The target was a mycolyltransferase from Mycobacteriaceae.

Target sequence: MLSGAPTTVSAPGVGEVTLDGATAEAYQKAGGEAALGAPTAQPQQIGDGTAVAFTNGTIYSSPSTGAHVVRGEILRAYLAAGGPTGELGFPTGEQTESGGGPTVSGGGWTSPFQNGTVSWVNKGNGVFGATVSAK

Starting antibody Fv, numbered sequentially along each chain: VH: QVQLQQPGAELVKPGASVKLSCKASGYTIIFGVMNWVKQRPGQGLEWIGNIITDLGEIHYNEKFKNKATLTVDTSSSTAYMQLSSLTSDDSAVYYCANRYGGLLYWGQGTLVTVSA VL: DIVMTQAAPSVPVTPGESVSISCRSSKSSVDDNVIILRYWFLQRPGQSPQLLIYRVSNRASGVPDRFSGSGSGTAFTLRISRVEAEDVGVYYCLQEEDFIFTFGAGTKLELK

All structures and binding outcomes described here came from computation, and none was measured.

## Variant 1: heavy R99K

Heavy Arg99 in CDR-H3, which hydrogen-bonded to the backbone of target Leu79, became lysine. The variant ranked lower than the starting design, which remained the incumbent. Lysine bonded to the backbone of target Ala80 instead, suggesting that positive charge could not replace arginine's reach and geometry.

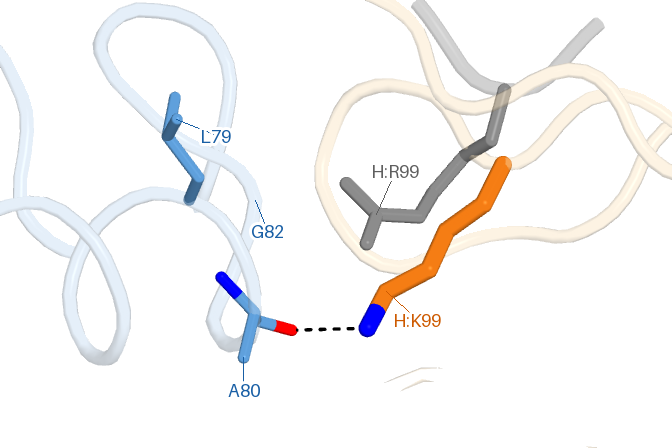
Heavy R99K beside target Leu79, Ala80 and Gly82, with the old side chain gray, the new one orange and target residues blue. Here and below, any dashes link polar atoms that lie close in one sampled model; the discussion ignores those that don't recur across predictions.

## Variant 2: heavy I30T

In CDR-H1, heavy Ile30 lay against target Ala41 and Ala53. Changing it to threonine gave a predicted gain, and the variant became the incumbent. Threonine kept only the Ala41 contact. A smaller, more polar residue may have suited this spot, though the contacts did not explain the gain.

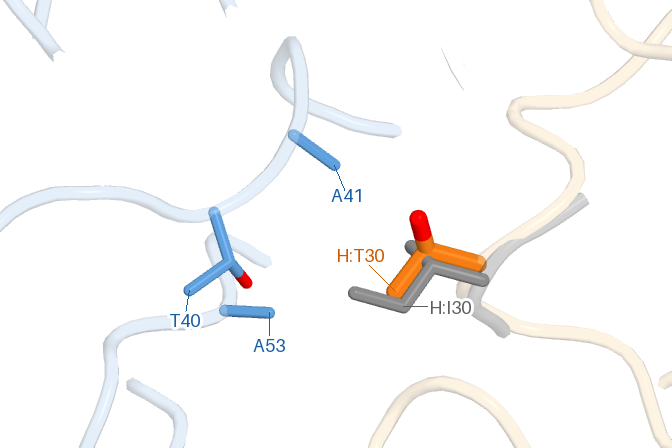
Heavy I30T with target Thr40, Ala41 and Ala53.

## Variant 3: heavy E57V, light L37D

Valine replaced heavy Glu57, which formed a salt bridge with target Arg76, and aspartate replaced light Leu37, which touched target Ala81. The pair ranked far lower and was discarded. No reliable pose emerged. Removing a charge pair or placing a charge against alanine could each have been costly.

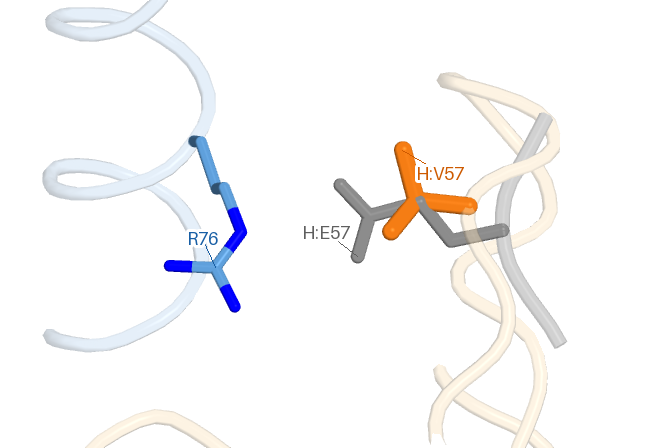
Heavy E57V with target Arg76.

## Variant 4: heavy Y27R

Heavy Tyr27, which only grazed target Gln44, was changed to arginine. A predicted loss left the incumbent in place. Arginine made fuller contact with Gln44, but heavy Tyr100 lost its hydrogen bond to that residue, and heavy Asp54 parted from target Thr58 and Leu79. The closer local contact apparently disturbed the fit elsewhere.

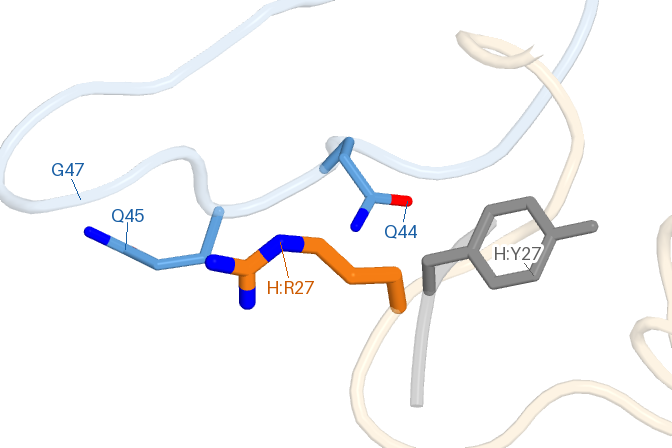
Heavy Y27R near target Gln44, Gln45 and Gly47.

## Variant 5: heavy L55S

Heavy Leu55 in CDR-H2 rested on the target helix at Leu75, Arg76 and Leu79. With serine there, the design was expected to be a much weaker binder and was set aside. It could not be placed confidently on the target, probably because serine was too small and polar to cover this largely nonpolar patch.

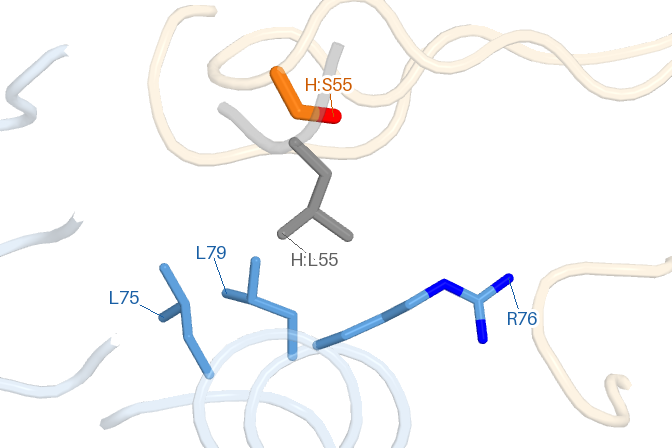
Heavy L55S with target Leu75, Arg76 and Leu79.

## Variant 6: heavy T28S, light V34L

Heavy Thr28, which touched target Gln44 and hydrogen-bonded to it through its own backbone, became serine. Light Val34, which had no consistent target contact, became leucine. The variant ranked higher, and both changes were carried forward.

Serine retained the backbone bond, while leucine reached target Ala130. Heavy Tyr100 also gained contact with target Ile46, and heavy Gly102 a backbone hydrogen bond with target Gly82. Longer reach or a better seated CDR-H3 may have helped, but neither change could be credited alone.

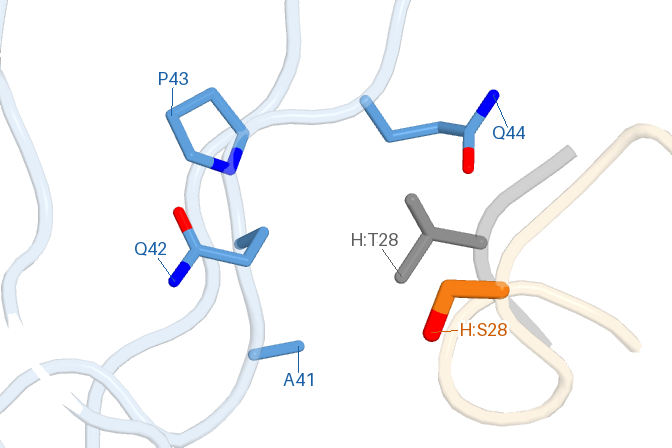
Heavy T28S beside target Ala41, Gln42, Pro43 and Gln44.

## Variant 7: heavy F31S, heavy D54E

Serine replaced heavy Phe31, which covered target Gln44, Ala51, Val52 and Ala53, and glutamate replaced heavy Asp54, which hydrogen-bonded to target Thr58. The predicted loss was large, and neither change was kept.

Glutamate bonded to target Thr58 and Tyr60, but serine merely brushed target Gln44 and Ile46, and heavy Tyr100 and Gly102 each lost a hydrogen bond. Stripping the aromatic ring from the target's strands was a plausible cause, although it was not tested separately.

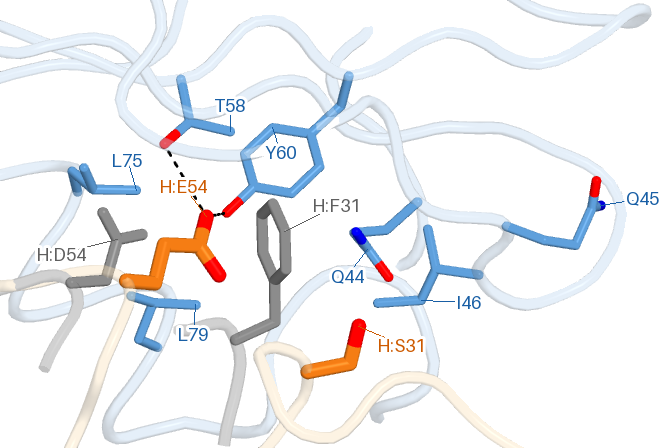
Heavy D54E and F31S with target Gln44, Ile46, Thr58, Tyr60 and Leu79.

## Variant 8: light I35T

Light Ile35 in CDR-L1, nestled among target Ala81, Glu87, Leu88 and Val132, became threonine. This variant ranked lower and was dropped. Threonine touched target Ala80, Ala81 and Val132, while light Leu34 shifted and light Asn33 lost its contacts. Isoleucine's nonpolar bulk probably helped to position the loop.

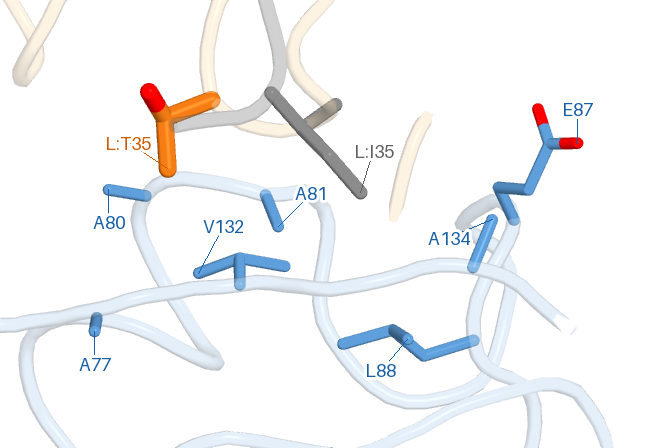
Light I35T among target Ala80, Ala81, Glu87, Leu88 and Val132.

## Variant 9: heavy Y100K, light R55S

Heavy Tyr100, changed here to lysine, had lain against target Gln44 and Ile46 and hydrogen-bonded to Gln44 and the Gln45 backbone. Light Arg55, changed to serine, had touched target Gly86 and Glu87. The result was a predicted loss, so the incumbent stood.

Lysine kept the Gln45 and Ile46 contacts but lost Gln44, serine found no lasting partner, and heavy Asp54 lost its bond to target Thr58. Either change could have removed useful contact.

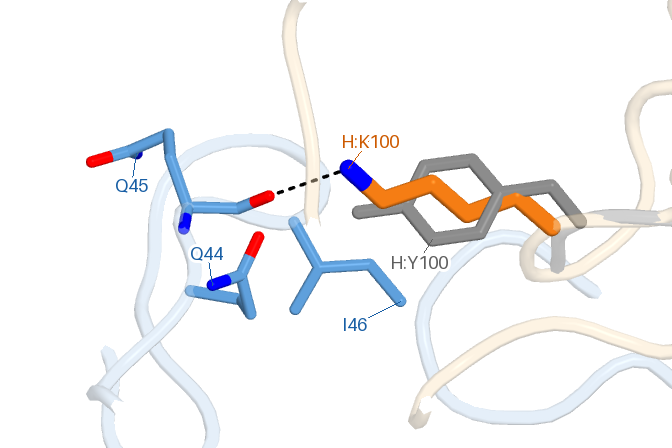
Heavy Y100K with target Gln44, Gln45 and Ile46.

## Variant 10: heavy G101R, light N33Y

Arginine replaced heavy Gly101, which skimmed target Gly82 and Thr85. Tyrosine replaced light Asn33, which touched target Thr131 and shared a backbone hydrogen bond with target Val132. The variant ranked far lower and was rejected.

Arginine engaged target Thr85, and tyrosine met target Lys123, Gly129 and Thr131. However, the Val132 bond disappeared, as did contacts made by heavy Tyr100 and Gly102. One or both bulky residues may have displaced the loops.

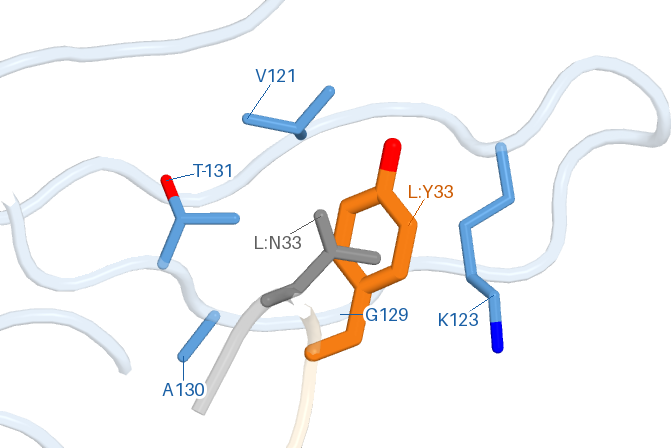
Light N33Y near target Lys123, Gly129 and Thr131, with the old binder superimposed on the new pose.

## Variant 11: light N33D

Light Asn33, with its contacts to target Thr131 and Val132, was next changed to aspartate. The ranking was essentially unchanged, and asparagine stayed. Aspartate preserved both contacts and added a salt bridge to target Lys123, whose benefit was perhaps offset by the cost of removing water from the charges.

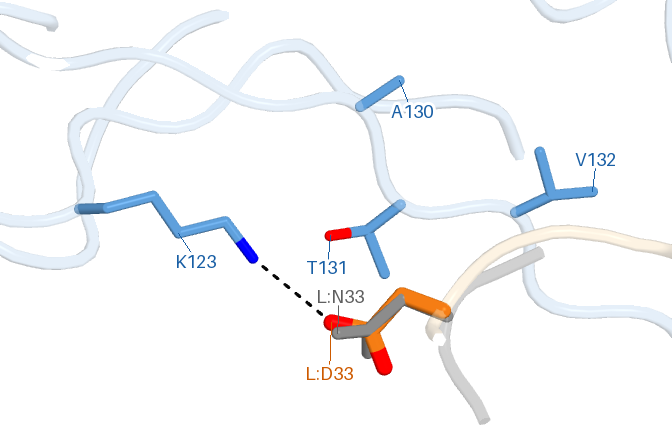
Light N33D with target Lys123, Ala130, Thr131 and Val132.

## Variant 12: heavy R99L, light I35V

Heavy Arg99, bonded to the target Leu79 backbone, became leucine, while light Ile35, touching target Ala81, Glu87, Leu88 and Val132, became valine. A large predicted loss ruled out the pair.

Leucine made no stable contact, and valine kept only Ala81 and Val132. Heavy Tyr100, heavy Gly102 and light Leu34 also lost contacts. Both the missing hydrogen bond and the reduced packing could have contributed.

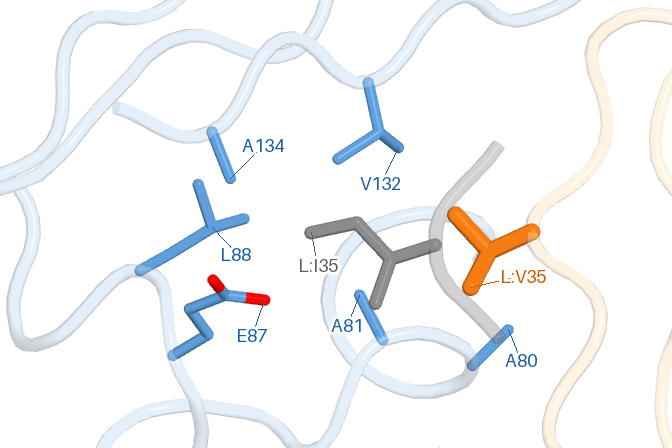
Light I35V among target Ala81, Glu87, Leu88 and Val132.

## Variant 13: heavy L55I, light F99G

Isoleucine replaced heavy Leu55, which met target Leu75, Arg76 and Leu79, and glycine replaced light Phe99, which met target Arg76, Leu79 and Ala80. The design was expected to be a far weaker binder and was not retained. Its pose was too uncertain to interpret. Removing an entire ring from the helix contact seemed the more disruptive change, but the pair could not establish that.

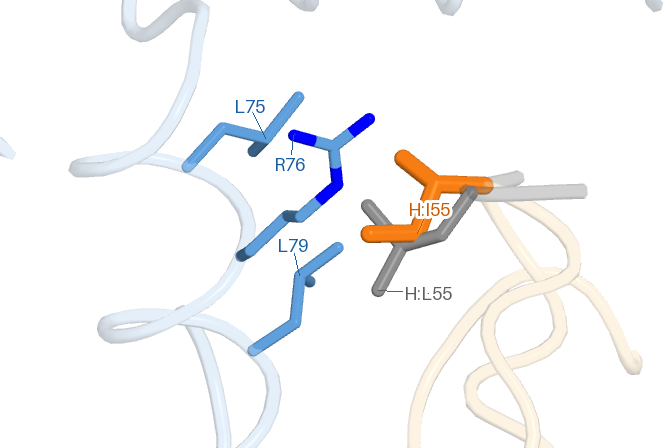
Heavy L55I with target Leu75, Arg76 and Leu79.

## Variant 14: heavy D54L

Heavy Asp54, the hydrogen-bond partner of target Thr58, became leucine. The variant ranked higher and took over as incumbent. Leucine gave up the bond and settled against target Ala53 and Leu79. Covering these nonpolar side chains was probably worth more than holding a charged group beside them.

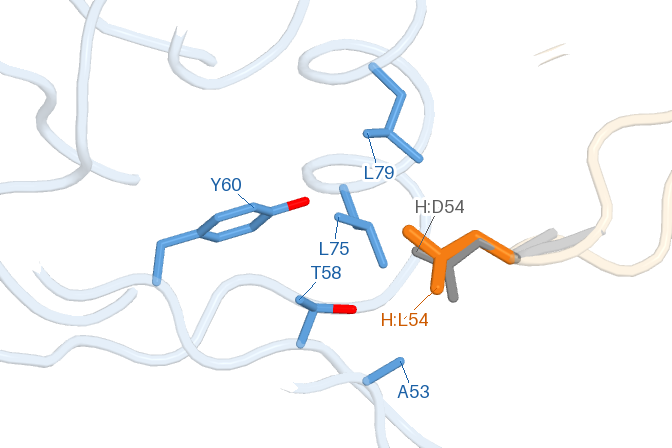
Heavy D54L with target Ala53, Thr58, Tyr60, Leu75 and Leu79.

## Variant 15: heavy L55I, light I35T

Heavy Leu55, against target Leu75, Arg76 and Leu79, again became isoleucine. Light Ile35, now touching target Ala81, Glu87 and Val132, became threonine. The combination brought a predicted loss, and the incumbent was kept.

Heavy Ile55 lost Leu79, light Thr35 exchanged Glu87 for target Ala80, and light Asn33 lost its backbone bond. Because light I35T had ranked lower alone, the cost of heavy L55I remained unclear. The milder loss than in variant 13 hinted that light F99G had mattered there.

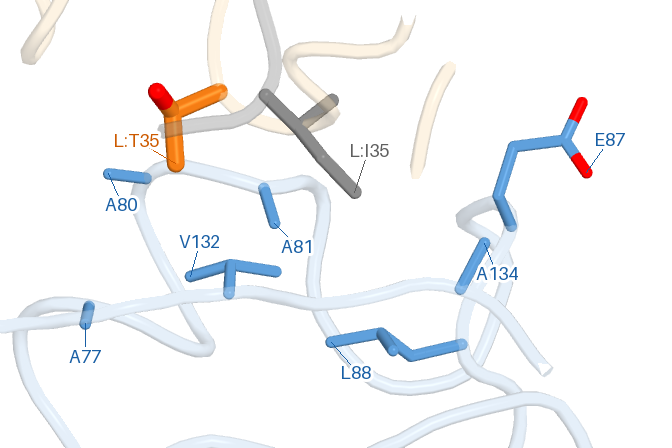
Light I35T beside target Ala80, Ala81, Glu87 and Val132.

## Variant 16: heavy R99F

Phenylalanine replaced heavy Arg99, which still hydrogen-bonded to the target Leu79 backbone. This variant ranked far lower and was discarded. The ring made only glancing contact with target Leu79, Ala80 and Gly82, and heavy Tyr100 lost target Ile46. Together with the lysine and leucine variants, this suggested a need for a precisely placed hydrogen-bond donor.

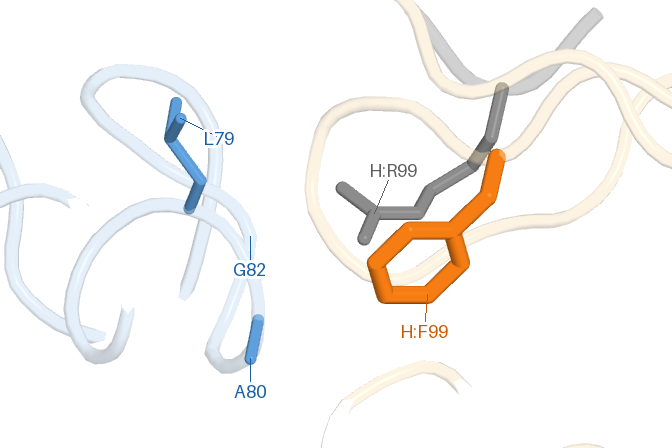
Heavy R99F with target Leu79, Ala80 and Gly82.

## The resulting design

Variant 14 was the best overall and ranked far higher than the start, with a confidently predicted interface. It carried heavy T28S, I30T and D54L, together with light V34L.

Final sequence: VH: QVQLQQPGAELVKPGASVKLSCKASGYSITFGVMNWVKQRPGQGLEWIGNIITLLGEIHYNEKFKNKATLTVDTSSSTAYMQLSSLTSDDSAVYYCANRYGGLLYWGQGTLVTVSA VL: DIVMTQAAPSVPVTPGESVSISCRSSKSSVDDNLIILRYWFLQRPGQSPQLLIYRVSNRASGVPDRFSGSGSGTAFTLRISRVEAEDVGVYYCLQEEDFIFTFGAGTKLELK

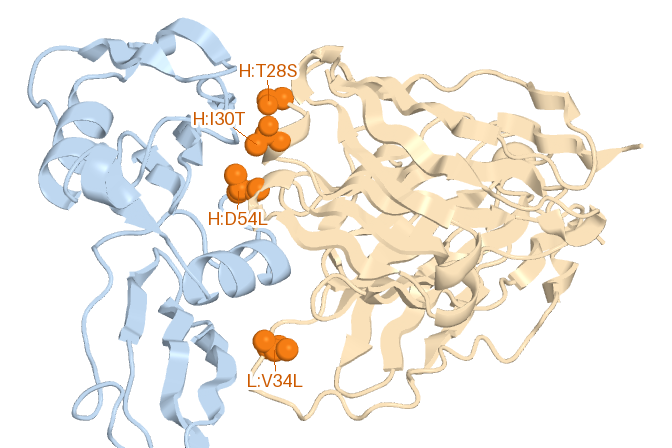
The whole final complex, with the target pale blue, the binder pale orange and side chains that differ from the start as orange spheres.

The predictions favored nonpolar cover on and beside the target helix from Leu75 to Ala81, supplied by heavy Leu54, heavy Leu55 and light Ile35, with heavy Arg99 bonding to the helix backbone. They also preferred threonine to isoleucine at heavy position 30.

Paired changes gave less certain support for aromatic rings at heavy Phe31 and Tyr100 on the target's strands and light Phe99 on the helix, and for acidic heavy Glu57 opposite target Arg76.

The changes to avoid were replacing heavy Arg99, putting small polar residues at heavy position 55 or light position 35, and adding bulk at heavy Gly101 and light Asn33 together. Extra polar contacts did not reliably bring a predicted gain, whereas trading one for well-placed nonpolar packing at heavy position 54 did.